Student: One aspartate stands out at this site, paired with two arginines from the nanobody binder. The target is an SH3 domain-containing protein from Streptomyces, possibly just one domain of it.

Target sequence: MKLKKALVSITATTAALGGFTIGGATPASAAGYGCGSVGRNISDAVHKVVVGDMLNGPSASCRQTRSVASGTTFYAWCGVYNKHGNLWVYGRTSDDSTGWIYSQDLTKESGSVKIC

Starting nanobody: EVQLLESGGGEVQPGGSLRLSCAASGFTVSSDIMSWYRQAPGKQREWVSIITSDGTTNYAESVKGRFTISRDNAKNTLYLQMSSLRAEDTAVYYCARRPNRRELSGLPEGLRVWGQGTLVTVKP

The two are predicted to dock like this:
Amino acid sequence: MKLKKALVSITATTAALGGFTIGGATPASAAGYGCGSVGRNISDAVHKVVVGDMLNGPSASCRQTRSVASGTTFYAWCGVYNKHGNLWVYGRTSDDSTGWIYSQDLTKESGSVKIC
Amino acid sequence: EVQLLESGGGEVQPGGSLRLSCAASGFTVSSDIMSWYRQAPGKQREWVSIITSDGTTNYAESVKGRFTISRDNAKNTLYLQMSSLRAEDTAVYYCARRPNRRELSGLPEGLRVWGQGTLVTVKP
Repeated sequence: MKLKKALVSITATTAALGGFTIGGATPASAAGYGCGSVGRNISDAVHKVVVGDMLNGPSASCRQTRSVASGTTFYAWCGVYNKHGNLWVYGRTSDDSTGWIYSQDLTKESGSVKIC
Repeated sequence: EVQLLESGGGEVQPGGSLRLSCAASGFTVSSDIMSWYRQAPGKQREWVSIITSDGTTNYAESVKGRFTISRDNAKNTLYLQMSSLRAEDTAVYYCARRPNRRELSGLPEGLRVWGQGTLVTVKP
């Protein structure tokens, strides 16, 4: 599979996996979101954590800040597609930790997540 | 090539039991994070259960106490033992593989692997 330089409208049809829904926008939104960056609280979505690798930025290369237990509620505030086309979600756990979790490591409970 | 094949679904009365199997090839189930998901008609796929490489398990609240995830490393197979089944458990059940590496989230789409699913129907 070939990622087309973030220009392909990658409708990761795996969105039906119950993890994550983004309304509309596509990859160019990644600008300004590197390791150490924080997202914005602009969505009222609720997710559950499946795999709790919480990082300080929207990429696997960023530092892990916390290991969150499976089943923890994650309030999902906004999402970013990184340079690999992978969708990362910024939000807060029920225990008040904030950070980025890979979208496929979450499952959707309610609401929709906007692009940061 | 990595493949997952679910089996063991079927029709069952409320209160009944089923055991689902997920035969894996192309990787070792004990090396990765393995999960069960389900999708009822007209609903989004939802997480059911997880087993990590170290054997730690967890469950969605709706199934906790009724479902048990396990694996058999000699058979390279993941299981979901379901008991006390209810009508709301009716769904297609999927197993999923997630490599136990942080680099998964930086890798191309498709590294998380899904089976084709097996239908469980609990009669009303």

How do they meet?

Tutor: That aspartate is the target's Asp105, in a helix beside Gln104. It forms salt bridges with Arg98 and Arg112 in the binder's CDR3 loop. The binder's Ile33, Trp47 and Ile50 cover a hydrophobic patch at target Val50 and Val51. Numbering is sequential along each chain, with no antibody scheme. All structures and binding effects here are computed, and would need experiments to confirm them.

Student: What does Gly106→Leu do in CDR3?

Tutor: The variant ranks about level, so the start remains the incumbent, our best design so far. Either residue only grazes target His84. The pose shifts, bringing binder Leu104 against target Tyr102 and binder Ser105 against target Ala60, without net benefit.

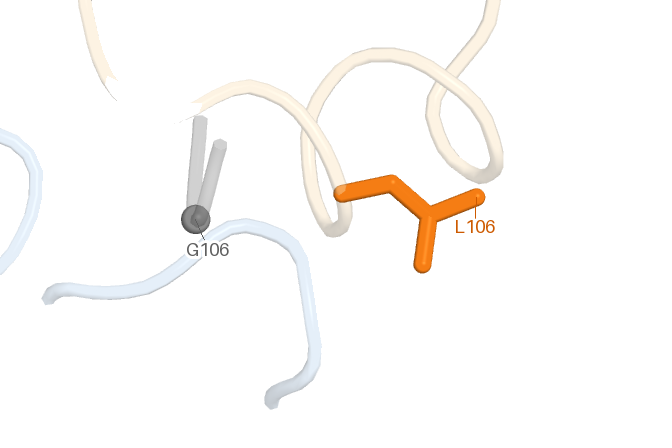
Gly106→Leu, with the old residue gray and the new orange; target residues, blue in other close-ups, are too distant to draw. These views use one predicted model apiece and draw its polar contacts as dashes; the text follows the consensus of the predictions, so the two can differ.

Student: And Arg98→Leu, in the same loop?

Tutor: It ranks far lower. Arginine lies against target Val51 and forms salt bridges with Asp53 and Asp105. Leucine has no charge to offer those aspartates, a likely cause, though the variant has no reliable pose to inspect.

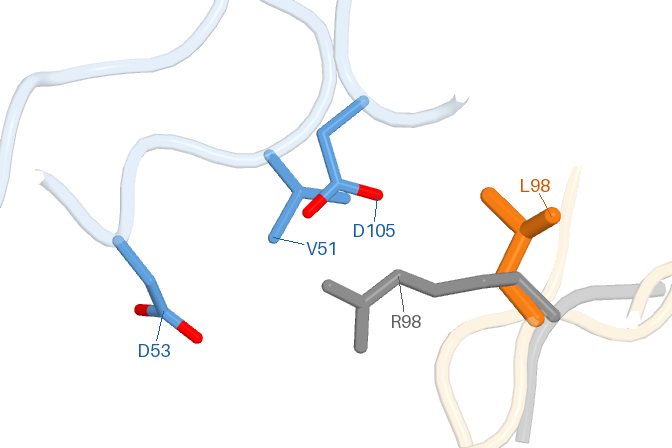
Arg98→Leu with target Val51, Asp53 and Asp105.

Student: What about Arg98→Phe?

Tutor: The predicted effect is negative. Again the pose is uncertain, but an aromatic ring presumably cannot make up for the salt bridges either. Arg98 stays.

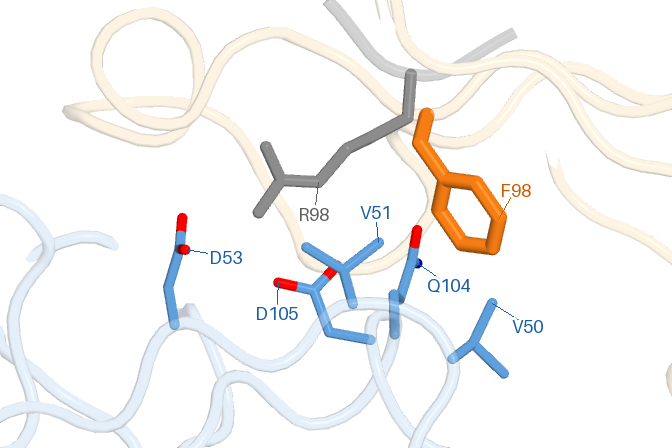
Arg98→Phe with target Val50, Val51, Asp53 and Asp105.

Student: How does Arg112→Glu fare?

Tutor: It is predicted to bind more weakly. Besides pairing with target Asp105, arginine rests on Gln104 and hydrogen-bonds to its backbone. The variant cannot be placed with confidence, but glutamate cannot donate that bond and probably repels the aspartate.

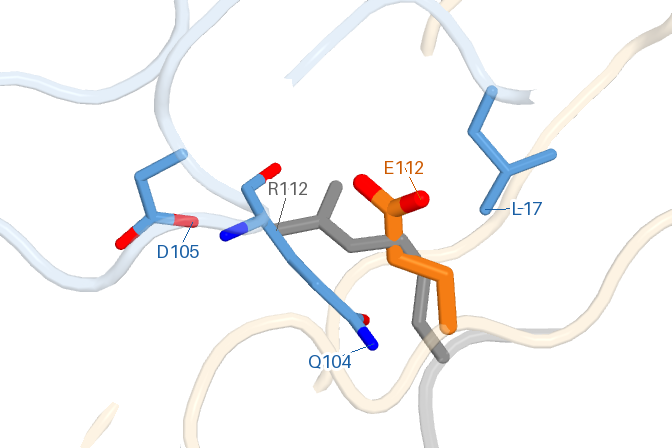
Arg112→Glu, laid onto the earlier pose, with target Leu17, Gln104 and Asp105.

Student: And Arg112→Tyr?

Tutor: This ranks higher and becomes the incumbent. Tyrosine keeps the packing and backbone hydrogen bond at target Gln104, replaces the Asp105 salt bridge with a hydrogen bond, and adds packing against Tyr102. A positive charge seems dispensable here when a ring and a hydrogen-bond donor take its place.

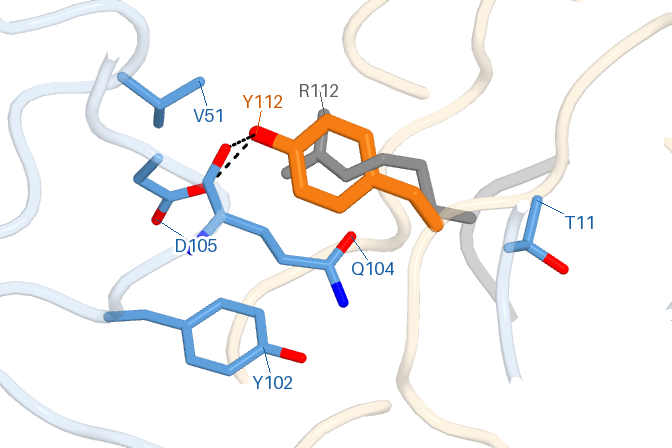
Arg112→Tyr with target Tyr102, Gln104 and Asp105.

Student: With Tyr112 in place, what does Gly106→Leu do?

Tutor: Now the predicted effect is positive, and the edit is kept. Leucine still only brushes target His84, but the pose shifts. Binder Arg101 and Leu104 meet target Ala60, and the Leu104 backbone hydrogen-bonds to target Asn86. The benefit looks indirect: replacing flexible glycine may reshape the loop in a way that helps once Tyr112 is present.

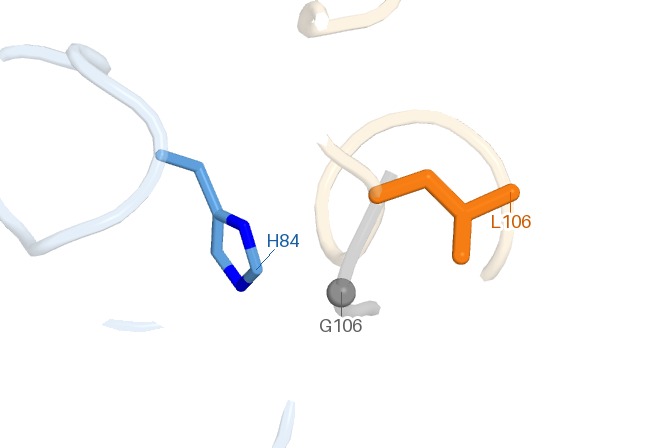
Gly106→Leu with target His84.

Student: What happens with Arg98→Met?

Tutor: The variant is predicted to bind much more weakly, and has no dependable pose. Methionine is long and flexible like arginine but neutral, which suggests that target Asp53 and Asp105 need charge as well as reach.

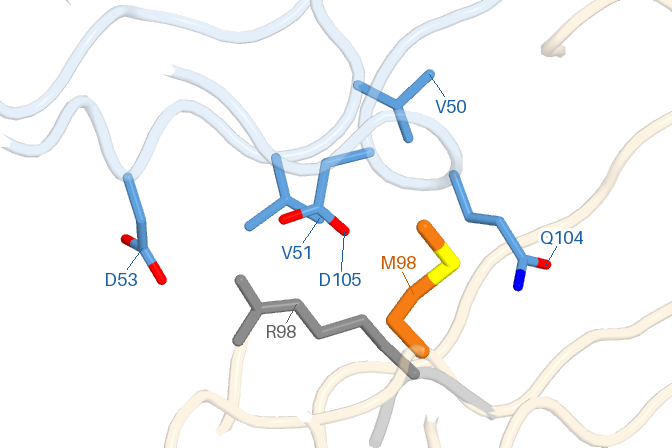
Arg98→Met, laid onto the earlier pose, with target Val51, Asp53 and Asp105.

Student: And next door, Pro99→Phe?

Tutor: It ranks lower. Proline skims target Tyr102, while phenylalanine finds no lasting contact. The pose moves, and binder Leu104 loses its contacts with target Ala60, Asn86 and Tyr102. New packing, including binder Leu111 on target Tyr102, does not compensate. Proline's rigidity may be supporting the loop.

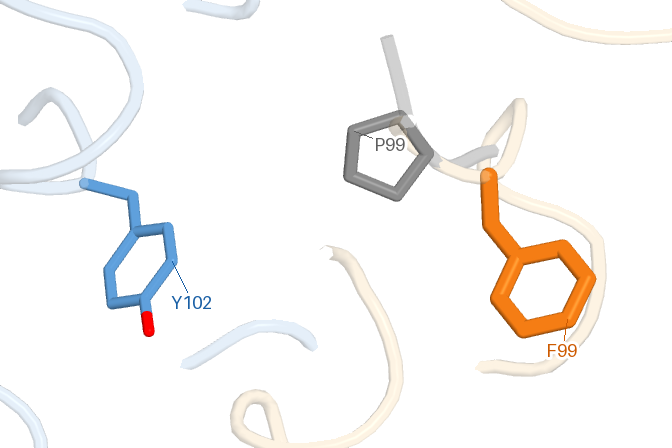
Pro99→Phe with target Tyr102.

Student: Does Leu107→Ser, also in CDR3, matter?

Tutor: The ranking hardly moves, and the incumbent stands. Leucine by now only grazes target His84, and serine grazes His84 and Asn86, so this side chain seems to contribute little.

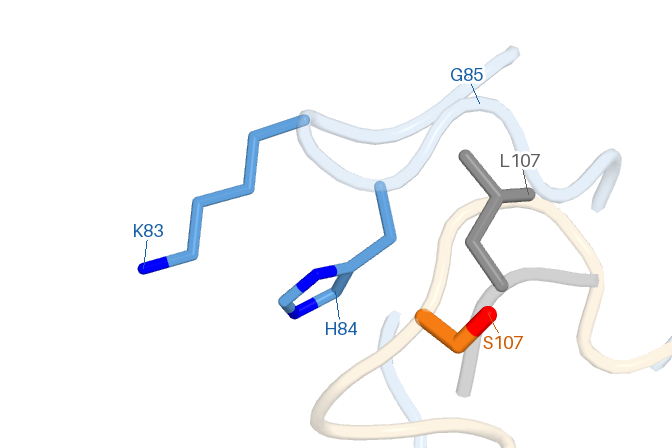
Leu107→Ser with target Lys83, His84 and Gly85.

Student: What about Arg101→Phe in that loop?

Tutor: Its predicted effect is negative. Arginine lies against target Leu55 and Ala60, and hydrogen-bonds to Gln64 and the backbones of Ala60 and Cys62. Phenylalanine retains only the Ala60 packing, and binder Leu104 loses its hold as the pose shifts. This target loop appears to favor hydrogen-bond donors, which the ring lacks.

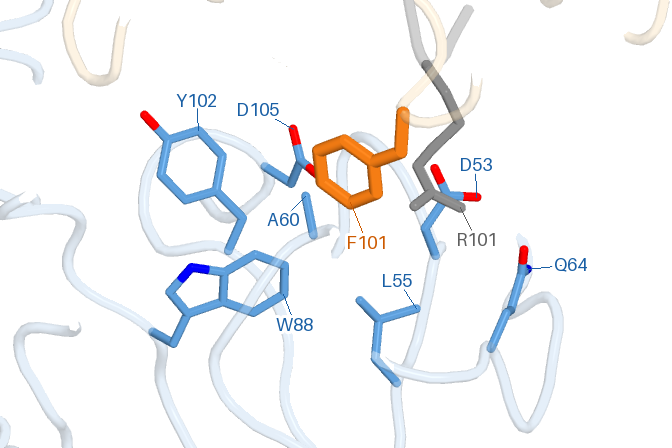
Arg101→Phe with target Leu55, Ala60 and Gln64.

Student: And Leu111→Trp, further along CDR3?

Tutor: It ranks about the same and is not kept. Leucine scarcely reaches target Tyr102 and Gln104, whereas tryptophan presses against Ala60, Trp88 and Tyr102. However, binder Arg101 loses its packing on target Ala60, and binder Leu104 loses target Asn86 and Tyr102. Gains and losses may cancel.

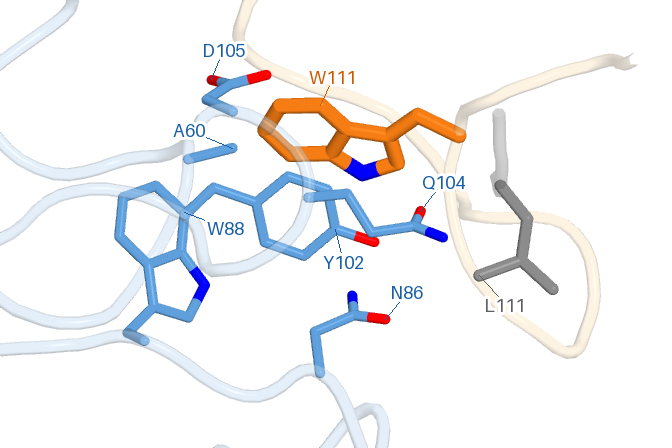
Leu111→Trp with target Ala60, Trp88 and Tyr102.

Student: How does Tyr112→Phe compare?

Tutor: It ranks far below the incumbent. Only a hydroxyl is removed, yet the pose shifts, and the hydrogen bonds to target Gln104 and Asp105 disappear along with the Tyr102 packing. Packing on Gln104 remains. Since arginine and tyrosine can donate side-chain hydrogen bonds, while glutamate and phenylalanine cannot, a donor looks important here.

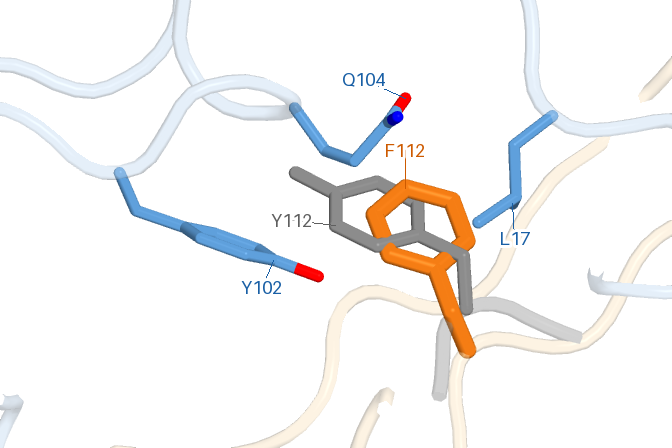
Tyr112→Phe with target Leu17, Tyr102 and Gln104.

Student: What does Asn58→Gln do in CDR2?

Tutor: The predicted effect is neutral, so Asn58 stays. The longer glutamine still sits against target Ser70 but loses the hydrogen bond to its backbone, which suggests that bond adds little.

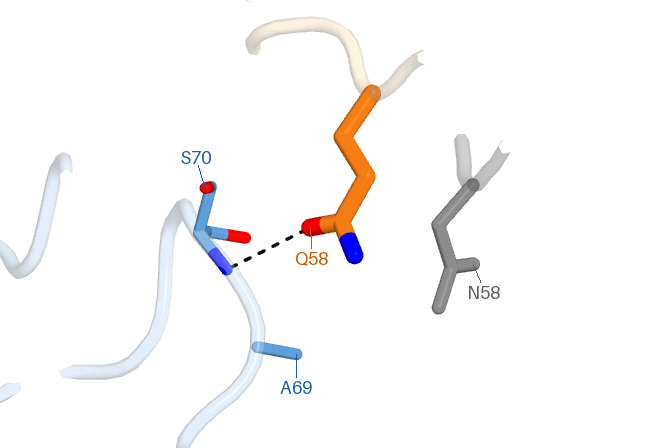
Asn58→Gln with target Ala69 and Ser70.

Student: And Ser35→Ile in CDR1?

Tutor: This variant is predicted to bind more tightly and becomes the incumbent. Serine hardly reaches target Val50, while isoleucine packs against it. The larger, nonpolar side chain probably buries the valine more completely.

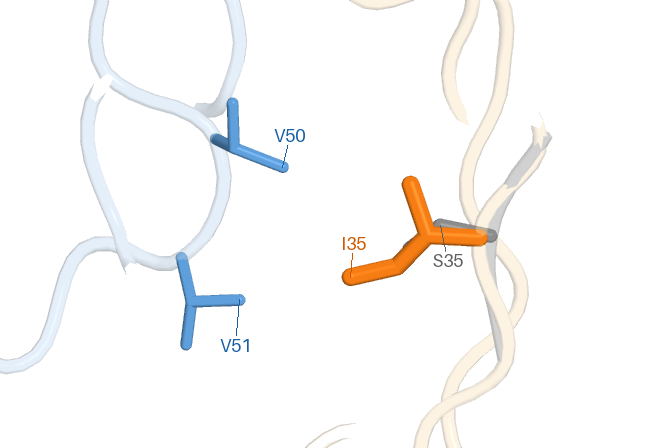
Ser35→Ile with target Val50 and Val51.

Student: Back in CDR3, what about Glu103→Ser?

Tutor: It ranks level and is not carried forward. Neither residue keeps steady contact with the target. The pose shifts, and binder Arg101, Leu104 and Ser105 give up some interactions, so the contacts do not explain why the ranking holds.

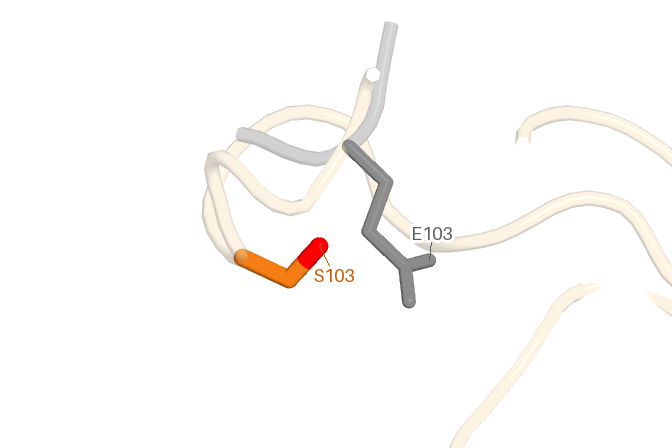
Glu103→Ser, with no target residue near enough to draw.

Student: And Glu109→Ser?

Tutor: Predicted binding is essentially unchanged, and Glu109 stays. This CDR3 position hydrogen-bonds through its backbone, to target Gln104 before the edit and Asn86 after it, which may be why the side chain matters little.

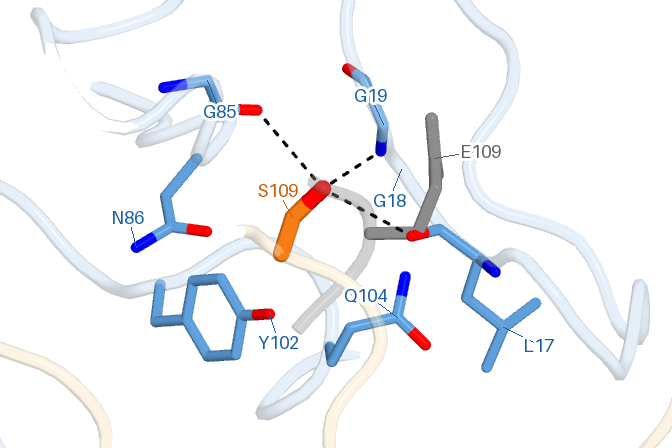
Glu109→Ser with target Asn86, Tyr102 and Gln104.

Student: How does Val113→Asp fare, at the end of CDR3?

Tutor: It ranks alongside the incumbent, which stays. Valine has no stable target contact. Aspartate gains a salt bridge with target Lys5, while binder Gln44 loses its packing on target Lys108. A new charge pair does not guarantee a net gain.

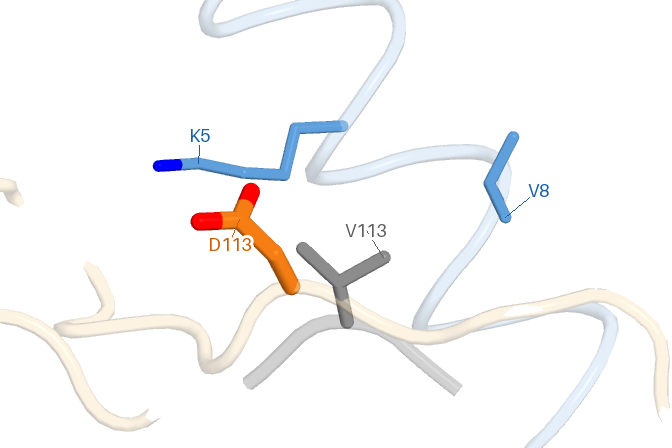
Val113→Asp with target Lys5 and Val8.

Student: Which design is best overall?

Tutor: The one carrying Ser35→Ile, Gly106→Leu and Arg112→Tyr. It ranks far higher than the start, and its interface is predicted with confidence.

Final sequence: EVQLLESGGGEVQPGGSLRLSCAASGFTVSSDIMIWYRQAPGKQREWVSIITSDGTTNYAESVKGRFTISRDNAKNTLYLQMSSLRAEDTAVYYCARRPNRRELSLLPEGLYVWGQGTLVTVKP

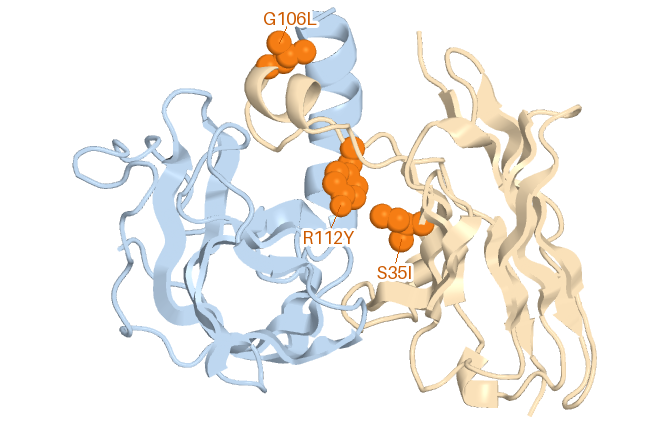
The final complex, with the target pale blue, the binder pale orange and the side chains that differ from the start as orange spheres.

Student: So what does this target want from a binder?

Tutor: The predictions favor three polar anchors in CDR3. Arg98 supplies positive charge to target Asp53 and Asp105. Binder Arg101 donates hydrogen bonds to the target backbone at Ala60 and Cys62. Binder Tyr112 offers a ring to target Tyr102 and Gln104, plus a hydroxyl for hydrogen bonding near Asp105.

They also favor hydrophobic cover for target Val50 and Val51, from binder Ile33, Ile35, Tyr37, Trp47 and Ile50. Binder Pro99 and, alongside Tyr112, Leu106 are preferred, probably for the loop shape they support.

They disfavor nonpolar replacements for the anchors, an acid at binder position 112, and a bulky ring at 99. Added contacts appear to bring little when they displace existing ones.